# Designing a nanobody against RusA

The target is the crossover junction endodeoxyribonuclease RusA.

Target sequence: MTYQVSLPWPATALSPNARAHWAEKARATKKARFDARIACIDAGITKLPWERMHVDIVFCAPDWRPYDSDNALARAKSSLDGVADATGIDDRHWTYAISRGEPVEGGQILVTLSEGAA

Starting nanobody, numbered sequentially along the chain: QVQLQESGGGLVQAGGSLRLSCAASGRTFMITTMGWYRQAPGKEREFVATILRSGHTDYADSVKGRFTISRDNAKNTVYLQMNSLKPEDTAVYYCAANLGLRTGYRADDELFYDYWGQGTQVTVSS

Backbone model:
């Protein structure tokens, strides 16, 4: 009952420090959410019968540049909303763990999902 | 590459306990998930337990309440504490690691794991 999916690295416009125009940010939000939902479906992750979910998140940035874990999580919010859409489990019922992975070309968010404790 | 080495197997009487260890070496910082599988003679390899980098765990129904998986990230070692052992727990126990090199598999699917140990024998006498 443990699932894993690789999500696309979120667009720069979604960074908390980005100065993107509101329309660009809105488009990036919508795309990140949709892409994450599709990635889940392609990995065989659909509606889950869980009341709570543990979400283990590994950020594999496109390069070795330093980054703040809080900024990485904020940048990924729209992608994680897509995971909520696919699984049907609202993020108020999640527990998180975040960590840094080895960089990969293009970056990825590696997400491992398991049933959470009551 | 990652290498996995199990230890702690042996012969024990029913109702007894054993603690298995799995030491990981190599590119261990890439490991996301560790698990234990077992294979009894003439049977398919079966899922026993998993543990995530976060420490979150999952168990097969047949071992819930008797087995506990844990990890020591400083030692790159995963443990399986096996209590209230039964003759049907007799098997070769394998450690396995997921590095996220392949996605689209569940952790109860052998294809989820990228590296495997050689196994350690556990024998529970009645």
């Amino acid at each position: 009952m443990t699932y894993q999916v690789s999500l696309p690295w979120p667009a720069t416009a979604l960074s908390p420090n980005a100065r993107a125009h509101w329309a660009e940010k809105a488009r990036a939000t919508k795309k990140a959410r949709f892409d994450a939902r599709i990635a889940c479906i392609d990995a065989g992750i659909t509606k889950l019968p869980w009341e709570r979910m543990h979400v283990d998140i590994v950020f594999c940035a496109p390069d070795w540049r330093p980054y703040d874990s809080d900024n990485a999580l904020a940048r990924a919010k729209s992608s994680l909303d897509g995971v909520a859409d696919a699984t049907g489990i609202d993020d108020r019922h999640w527990t998180y763990a975040i960590s840094r992975g080895e960089p990969v070309e293009g970056g990825q968010i590696l997400v491992t999902l398991s049933e959470g404790a009551a | 590459q990652v290498q996995l080495q199990e230890s702690g197997g042996g012969l024990v009487q029913a109702g007894g306990s054993l603690r298995l260890s799995c030491a990981a070496s190599g590119r261990t910082f890439m490991i996301t998930t560790m698990g234990w599988y077992r294979q009894a003679p003439g049977k398919e390899r079966e899922f026993v337990a998993t543990i995530l980098r976060s420490g979150h765990t999952d168990y097969a129904d047949s071992v819930k309440g008797r087995f506990t998986i844990s990890r020591d990230n400083a030692k790159n070692t995963v443990y399986l504490q096996m209590n209230s052992l039964k003759p049907e727990d007799t098997a070769v126990y394998y450690c396995a690691a997921n590095l996220g090199l392949r996605t689209g598999y569940r952790a109860d699917d052998e294809l989820f794991y990228d590296y495997w140990g050689q196994g350690t024998q556990v024998t529970v006498s009645s």

All structures and binding outcomes here are computed predictions, with no measurements behind them.

## CDR1 and the target's strands

Round 1. The binder's T32, in CDR1, hydrogen-bonds to target Q4. Is the T32Y variant predicted to bind less well than the starting nanobody?

Prediction: No, it binds better. Y32 gives up that bond and lies against target V58, G101 and L110, probably burying more nonpolar surface. Elsewhere, binder D58 gains contacts with target M1 and T2, and binder G104 forms a backbone hydrogen bond with target Q4, while binder R27 loses its salt bridge to target E102. The T32Y variant becomes the reference, meaning the best design so far.

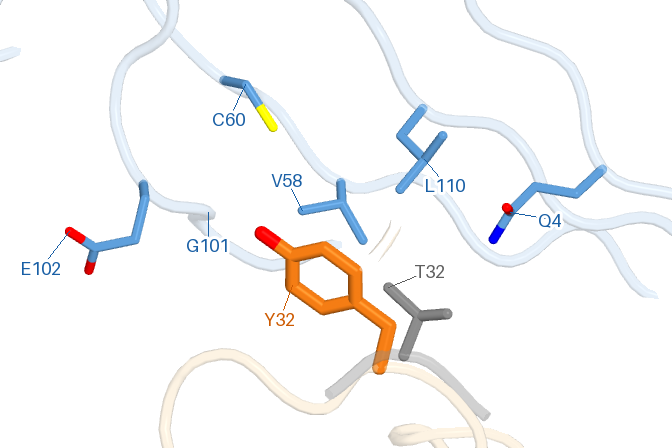
T32Y, with the old side chain in gray, the new one in orange, and target residues including Q4, V58, G101 and L110 in blue. Only one of the repeated predictions is pictured each time, with dashes for its possible hydrogen bonds; a bond that most other predictions lack is treated as absent in the text.

## Around the target's N-terminus

Round 2. In CDR2, binder D58 rests against target M1 and hydrogen-bonds to the backbone of M1 and T2 and to the T2 side chain. Relative to the reference, should D58I give a tighter or a looser binder?

Prediction: Much looser, and no reliable binding arrangement emerges. An isoleucine side chain cannot form hydrogen bonds, which probably leaves the start of the target chain without a polar anchor.

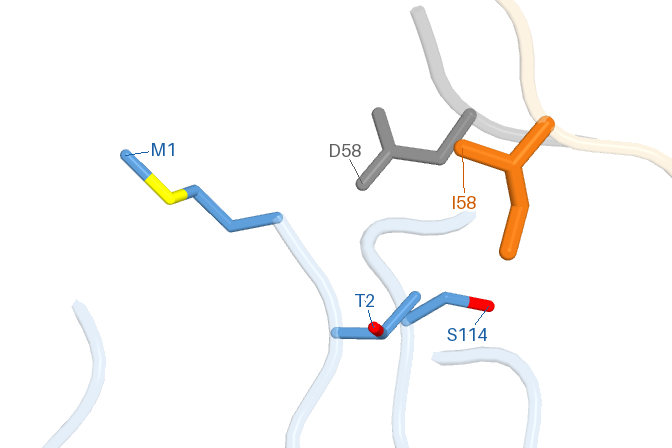
D58I beside target M1, T2 and S114.

Round 3. Binder D108, in CDR3, also lies against target M1. Is the D108Y variant modelled to bind more tightly than the reference?

Prediction: No, far less tightly. The nanobody cannot be placed on the target with confidence, so its new contacts are unknown. The ring may be too bulky here, or the lost charge may matter.

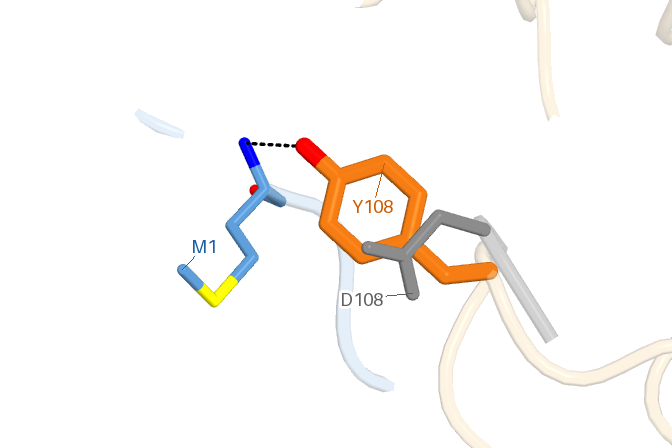
D108Y beside target M1.

Round 4. Binder T50, in CDR2, only grazes target T2. Is T50H expected to increase affinity?

Prediction: No, a large decrease is expected, and the structure of the complex becomes uncertain. Losing so faint a contact hardly explains this. Histidine may need more room than the site offers.

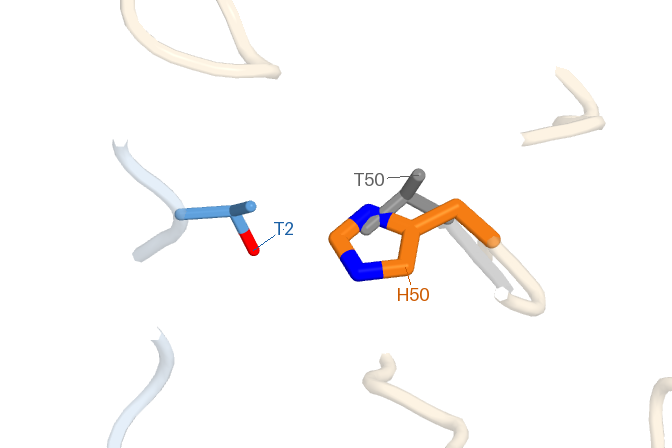
T50H near target T2.

Round 5. Say we engineer D108V into the binder, replacing the aspartate that leans on target M1. Gain, loss, or no real change in computed binding?

Prediction: Loss. V108 still touches M1, so the contacts do not explain the result. Since both valine and tyrosine fall short, aspartate's charge or its effect on loop shape may matter.

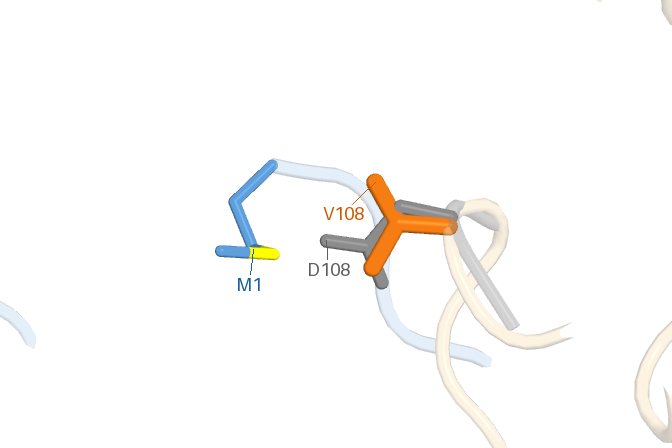
D108V next to target M1.

## CDR1 and the loop at target G101 and E102

Round 6. Binder Y32 sits against target V58, G101 and L110. Is the Y32W variant predicted to bind less well than the reference?

Prediction: Yes, far less well, with no dependable model of the complex. Tryptophan is aromatic too, but its wider ring system probably does not fit where tyrosine does.

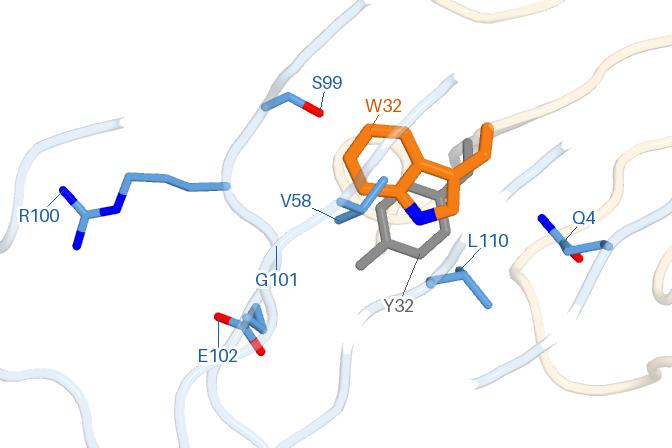
Y32W among target residues including V58, G101, E102 and L110.

Round 7. The mutation Y32D replaces the same ring, on target V58, G101 and L110, with a short acidic side chain. Should this variant be a tighter or a looser binder than the reference?

Prediction: Much looser, and its position on the target is unresolved. Aspartate likely gives up the ring's packing while bringing a charge close to nonpolar side chains.

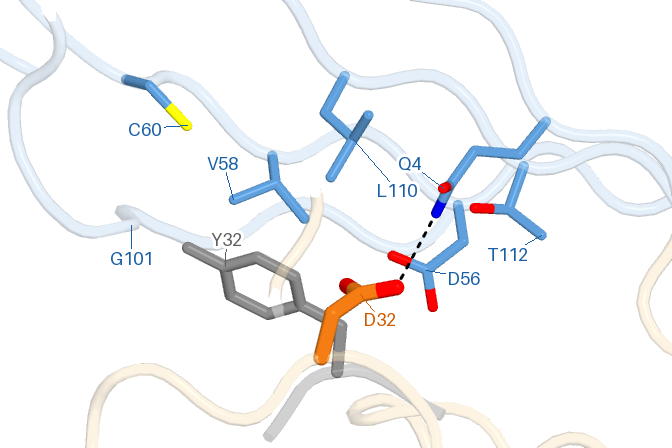
Y32D with target residues including Q4, V58, G101 and L110.

Round 8. Binder M30, in CDR1, makes only glancing contact with target E102. Is the M30G variant modelled to bind more tightly than the reference?

Prediction: Yes, far more tightly. G30 itself still only brushes E102, but binder R27 now lies against E102 and regains its salt bridge, and binder F29 reaches target W64. The contacts that binder D58 and G104 gained in round 1 disappear. Glycine's small size and backbone freedom plausibly let CDR1 settle so that its neighbours fit better. M30G joins T32Y in the reference.

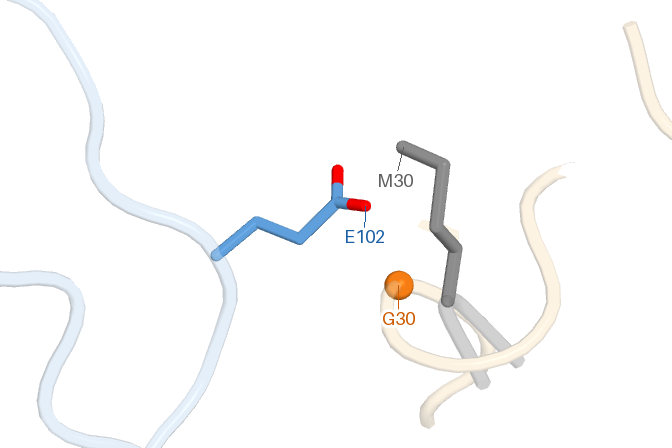
M30G beside target E102.

## CDR2 and CDR1 across the target's strands and loops

Round 9. Binder S54, in CDR2, hydrogen-bonds to target H54 and D56 through its side chain, and to D56 through its backbone. Is S54L expected to increase affinity?

Prediction: No, a large decrease is expected. L54 loses those bonds and touches target A97 instead. Among other shifts, binder H56 loses its bond to the target E115 backbone and binder F29 leaves target R100. New contacts with target T2, S6 and S114 do not make up the difference. This polar site seems to suit a small hydrogen-bonding residue.

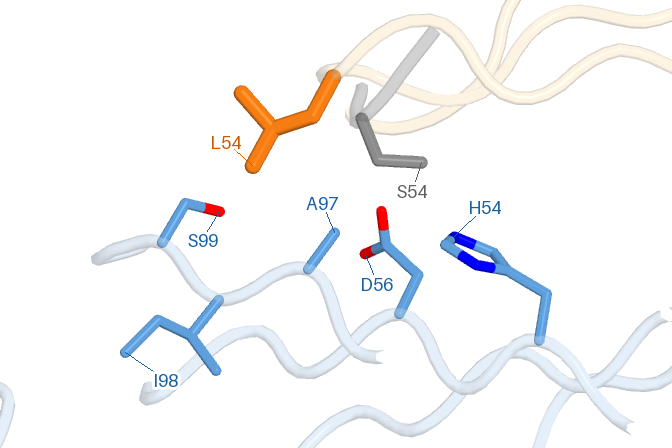
S54L with target residues including H54, D56 and A97.

Round 10. In the current reference, binder Y32 covers target V58, G101 and L110 and also hydrogen-bonds to the backbone of target E102. Say we introduce Y32L. Gain, loss, or no real change in computed binding?

Prediction: A large loss. Of those partners, L32 keeps only V58, and binder R27 and F29 also lose some packing. Nonpolar character alone appears insufficient. Tyrosine probably offers a combination of reach, flat shape and terminal hydroxyl that threonine, tryptophan, aspartate and leucine cannot match.

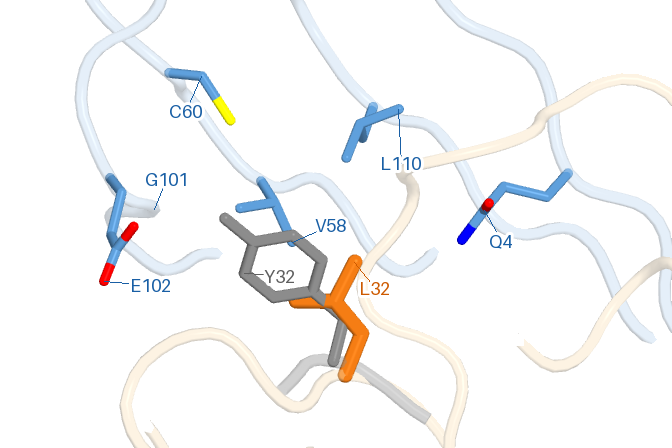
Y32L with target residues including V58, G101, E102 and L110.

Round 11. Binder G30 scarcely contacts target E102. Is the G30I variant predicted to bind less well than the reference?

Prediction: Yes, far less well. I30 presses against target G101 and E102, but binder R27 loses its packing and salt bridge with E102, and binder F29 leaves target W64. As with methionine, a bulky side chain here seems to cost the neighbours more than it contributes.

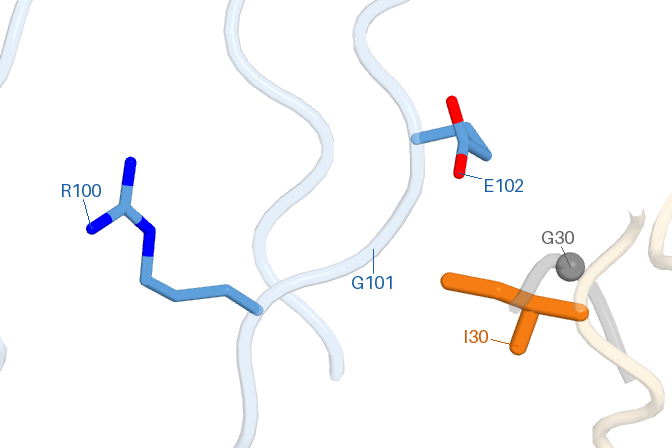
G30I beside target R100, G101 and E102.

Round 12. Binder H56, in CDR2, rests on target H54 and S114 and hydrogen-bonds to the backbone of target E115. Relative to the reference, should H56K give a tighter or a looser binder?

Prediction: Looser. K56 keeps the contacts with H54 and E115 but no longer rests on S114. A compact ring may fill this spot better than a flexible, charged chain.

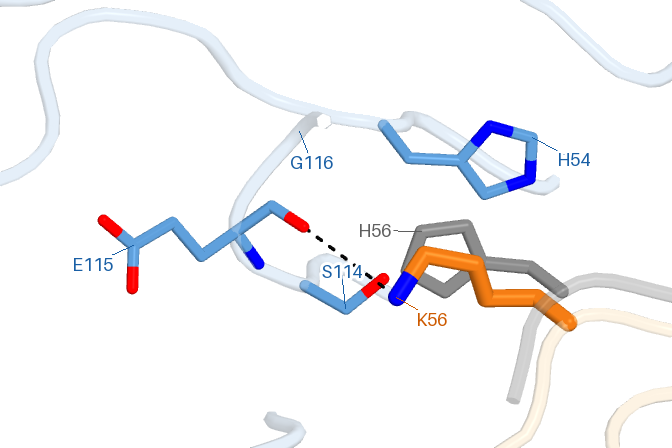
H56K with target H54, S114, E115 and G116.

## Facing the target's first strand

Round 13. Binder N98, in CDR3, hydrogen-bonds to target Q4. Is the N98R variant modelled to bind more tightly than the reference?

Prediction: No, far less tightly, and no trustworthy bound structure results. Arginine is much longer and carries a charge, so it probably cannot reproduce the close pairing between the amides of asparagine and glutamine.

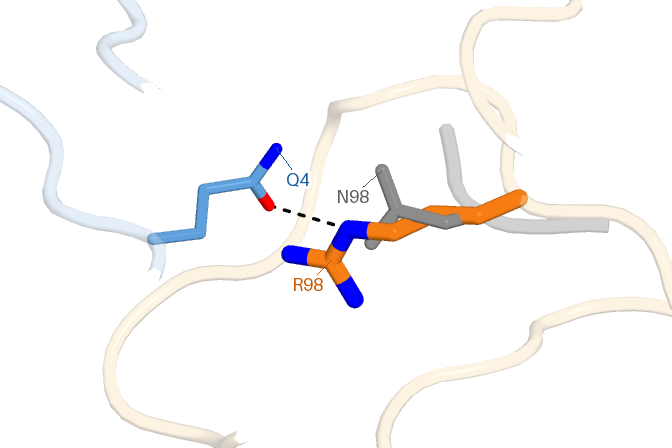
N98R beside target Q4.

Round 14. Binder A107, in CDR3, nestles against target T2, and their backbones are hydrogen-bonded. Is A107S expected to increase affinity?

Prediction: No, a decrease is expected. S107 keeps these contacts and adds hydrogen bonds to the backbone and side chain of T2, so the contacts alone do not account for the drop. Perhaps the new bonds fail to repay the cost of taking the hydroxyl out of water.

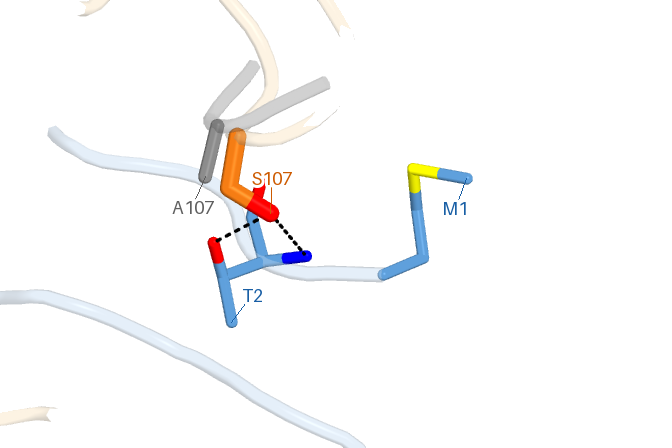
A107S beside target M1 and T2.

Round 15. Binder T33, in CDR1, has no lasting contact with the target. Say we engineer in T33V. Gain, loss, or no real change in computed binding?

Prediction: Gain. V33 only skims target Q4 and T112, and binder S54 loses its side-chain bond to target D56, so the contacts offer little explanation. Swapping a hydroxyl for a methyl may improve local packing within the nanobody. T33V is carried forward.

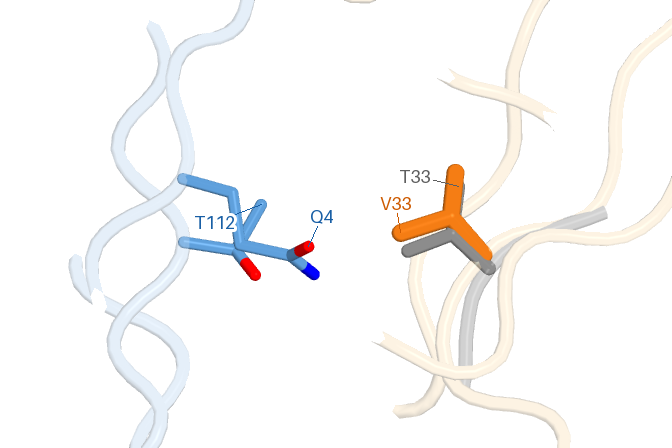
T33V near target Q4 and T112.

## The whole interface

The best design overall is T32Y+M30G+T33V. It is predicted to bind far better than the starting nanobody, and its interface is modelled with confidence.

Final sequence: QVQLQESGGGLVQAGGSLRLSCAASGRTFGIYVMGWYRQAPGKEREFVATILRSGHTDYADSVKGRFTISRDNAKNTVYLQMNSLKPEDTAVYYCAANLGLRTGYRADDELFYDYWGQGTQVTVSS

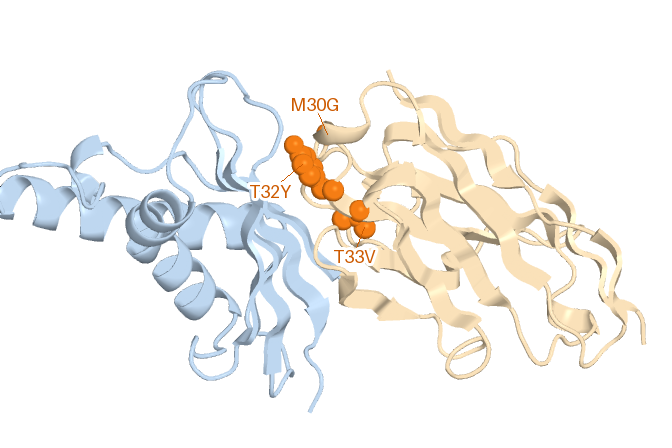
The final complex, with the target in pale blue, the binder in pale orange and the side chains that differ from the start as orange spheres.

In CDR1, the predictions favor tyrosine at binder position 32, spanning target V58, G101 and L110 and bonding to the E102 backbone. They favor glycine at 30, which appears to help binder R27 pair with target E102 and binder F29 reach target W64. At 33, valine is preferred to threonine.

In CDR2, they favor a small polar serine at binder position 54 facing target H54 and D56, histidine at 56 against target H54 and E115, and aspartate at 58 bonding to the target M1 backbone. Binder L52 and R53 also contact the target, though neither is varied here.

In CDR3, they favor binder N98 for target Q4, A107 for target T2 and D108 beside target M1. The untested binder residues R106 and F112 add packing along the same stretch.

The predictions argue against larger side chains at binder positions 30, 50, 54 and 98, and against trading the aspartates at 58 and 108 for hydrophobic residues. They also caution against adding contacts for their own sake: I30 and S107 each make new ones, yet both lower the predicted affinity.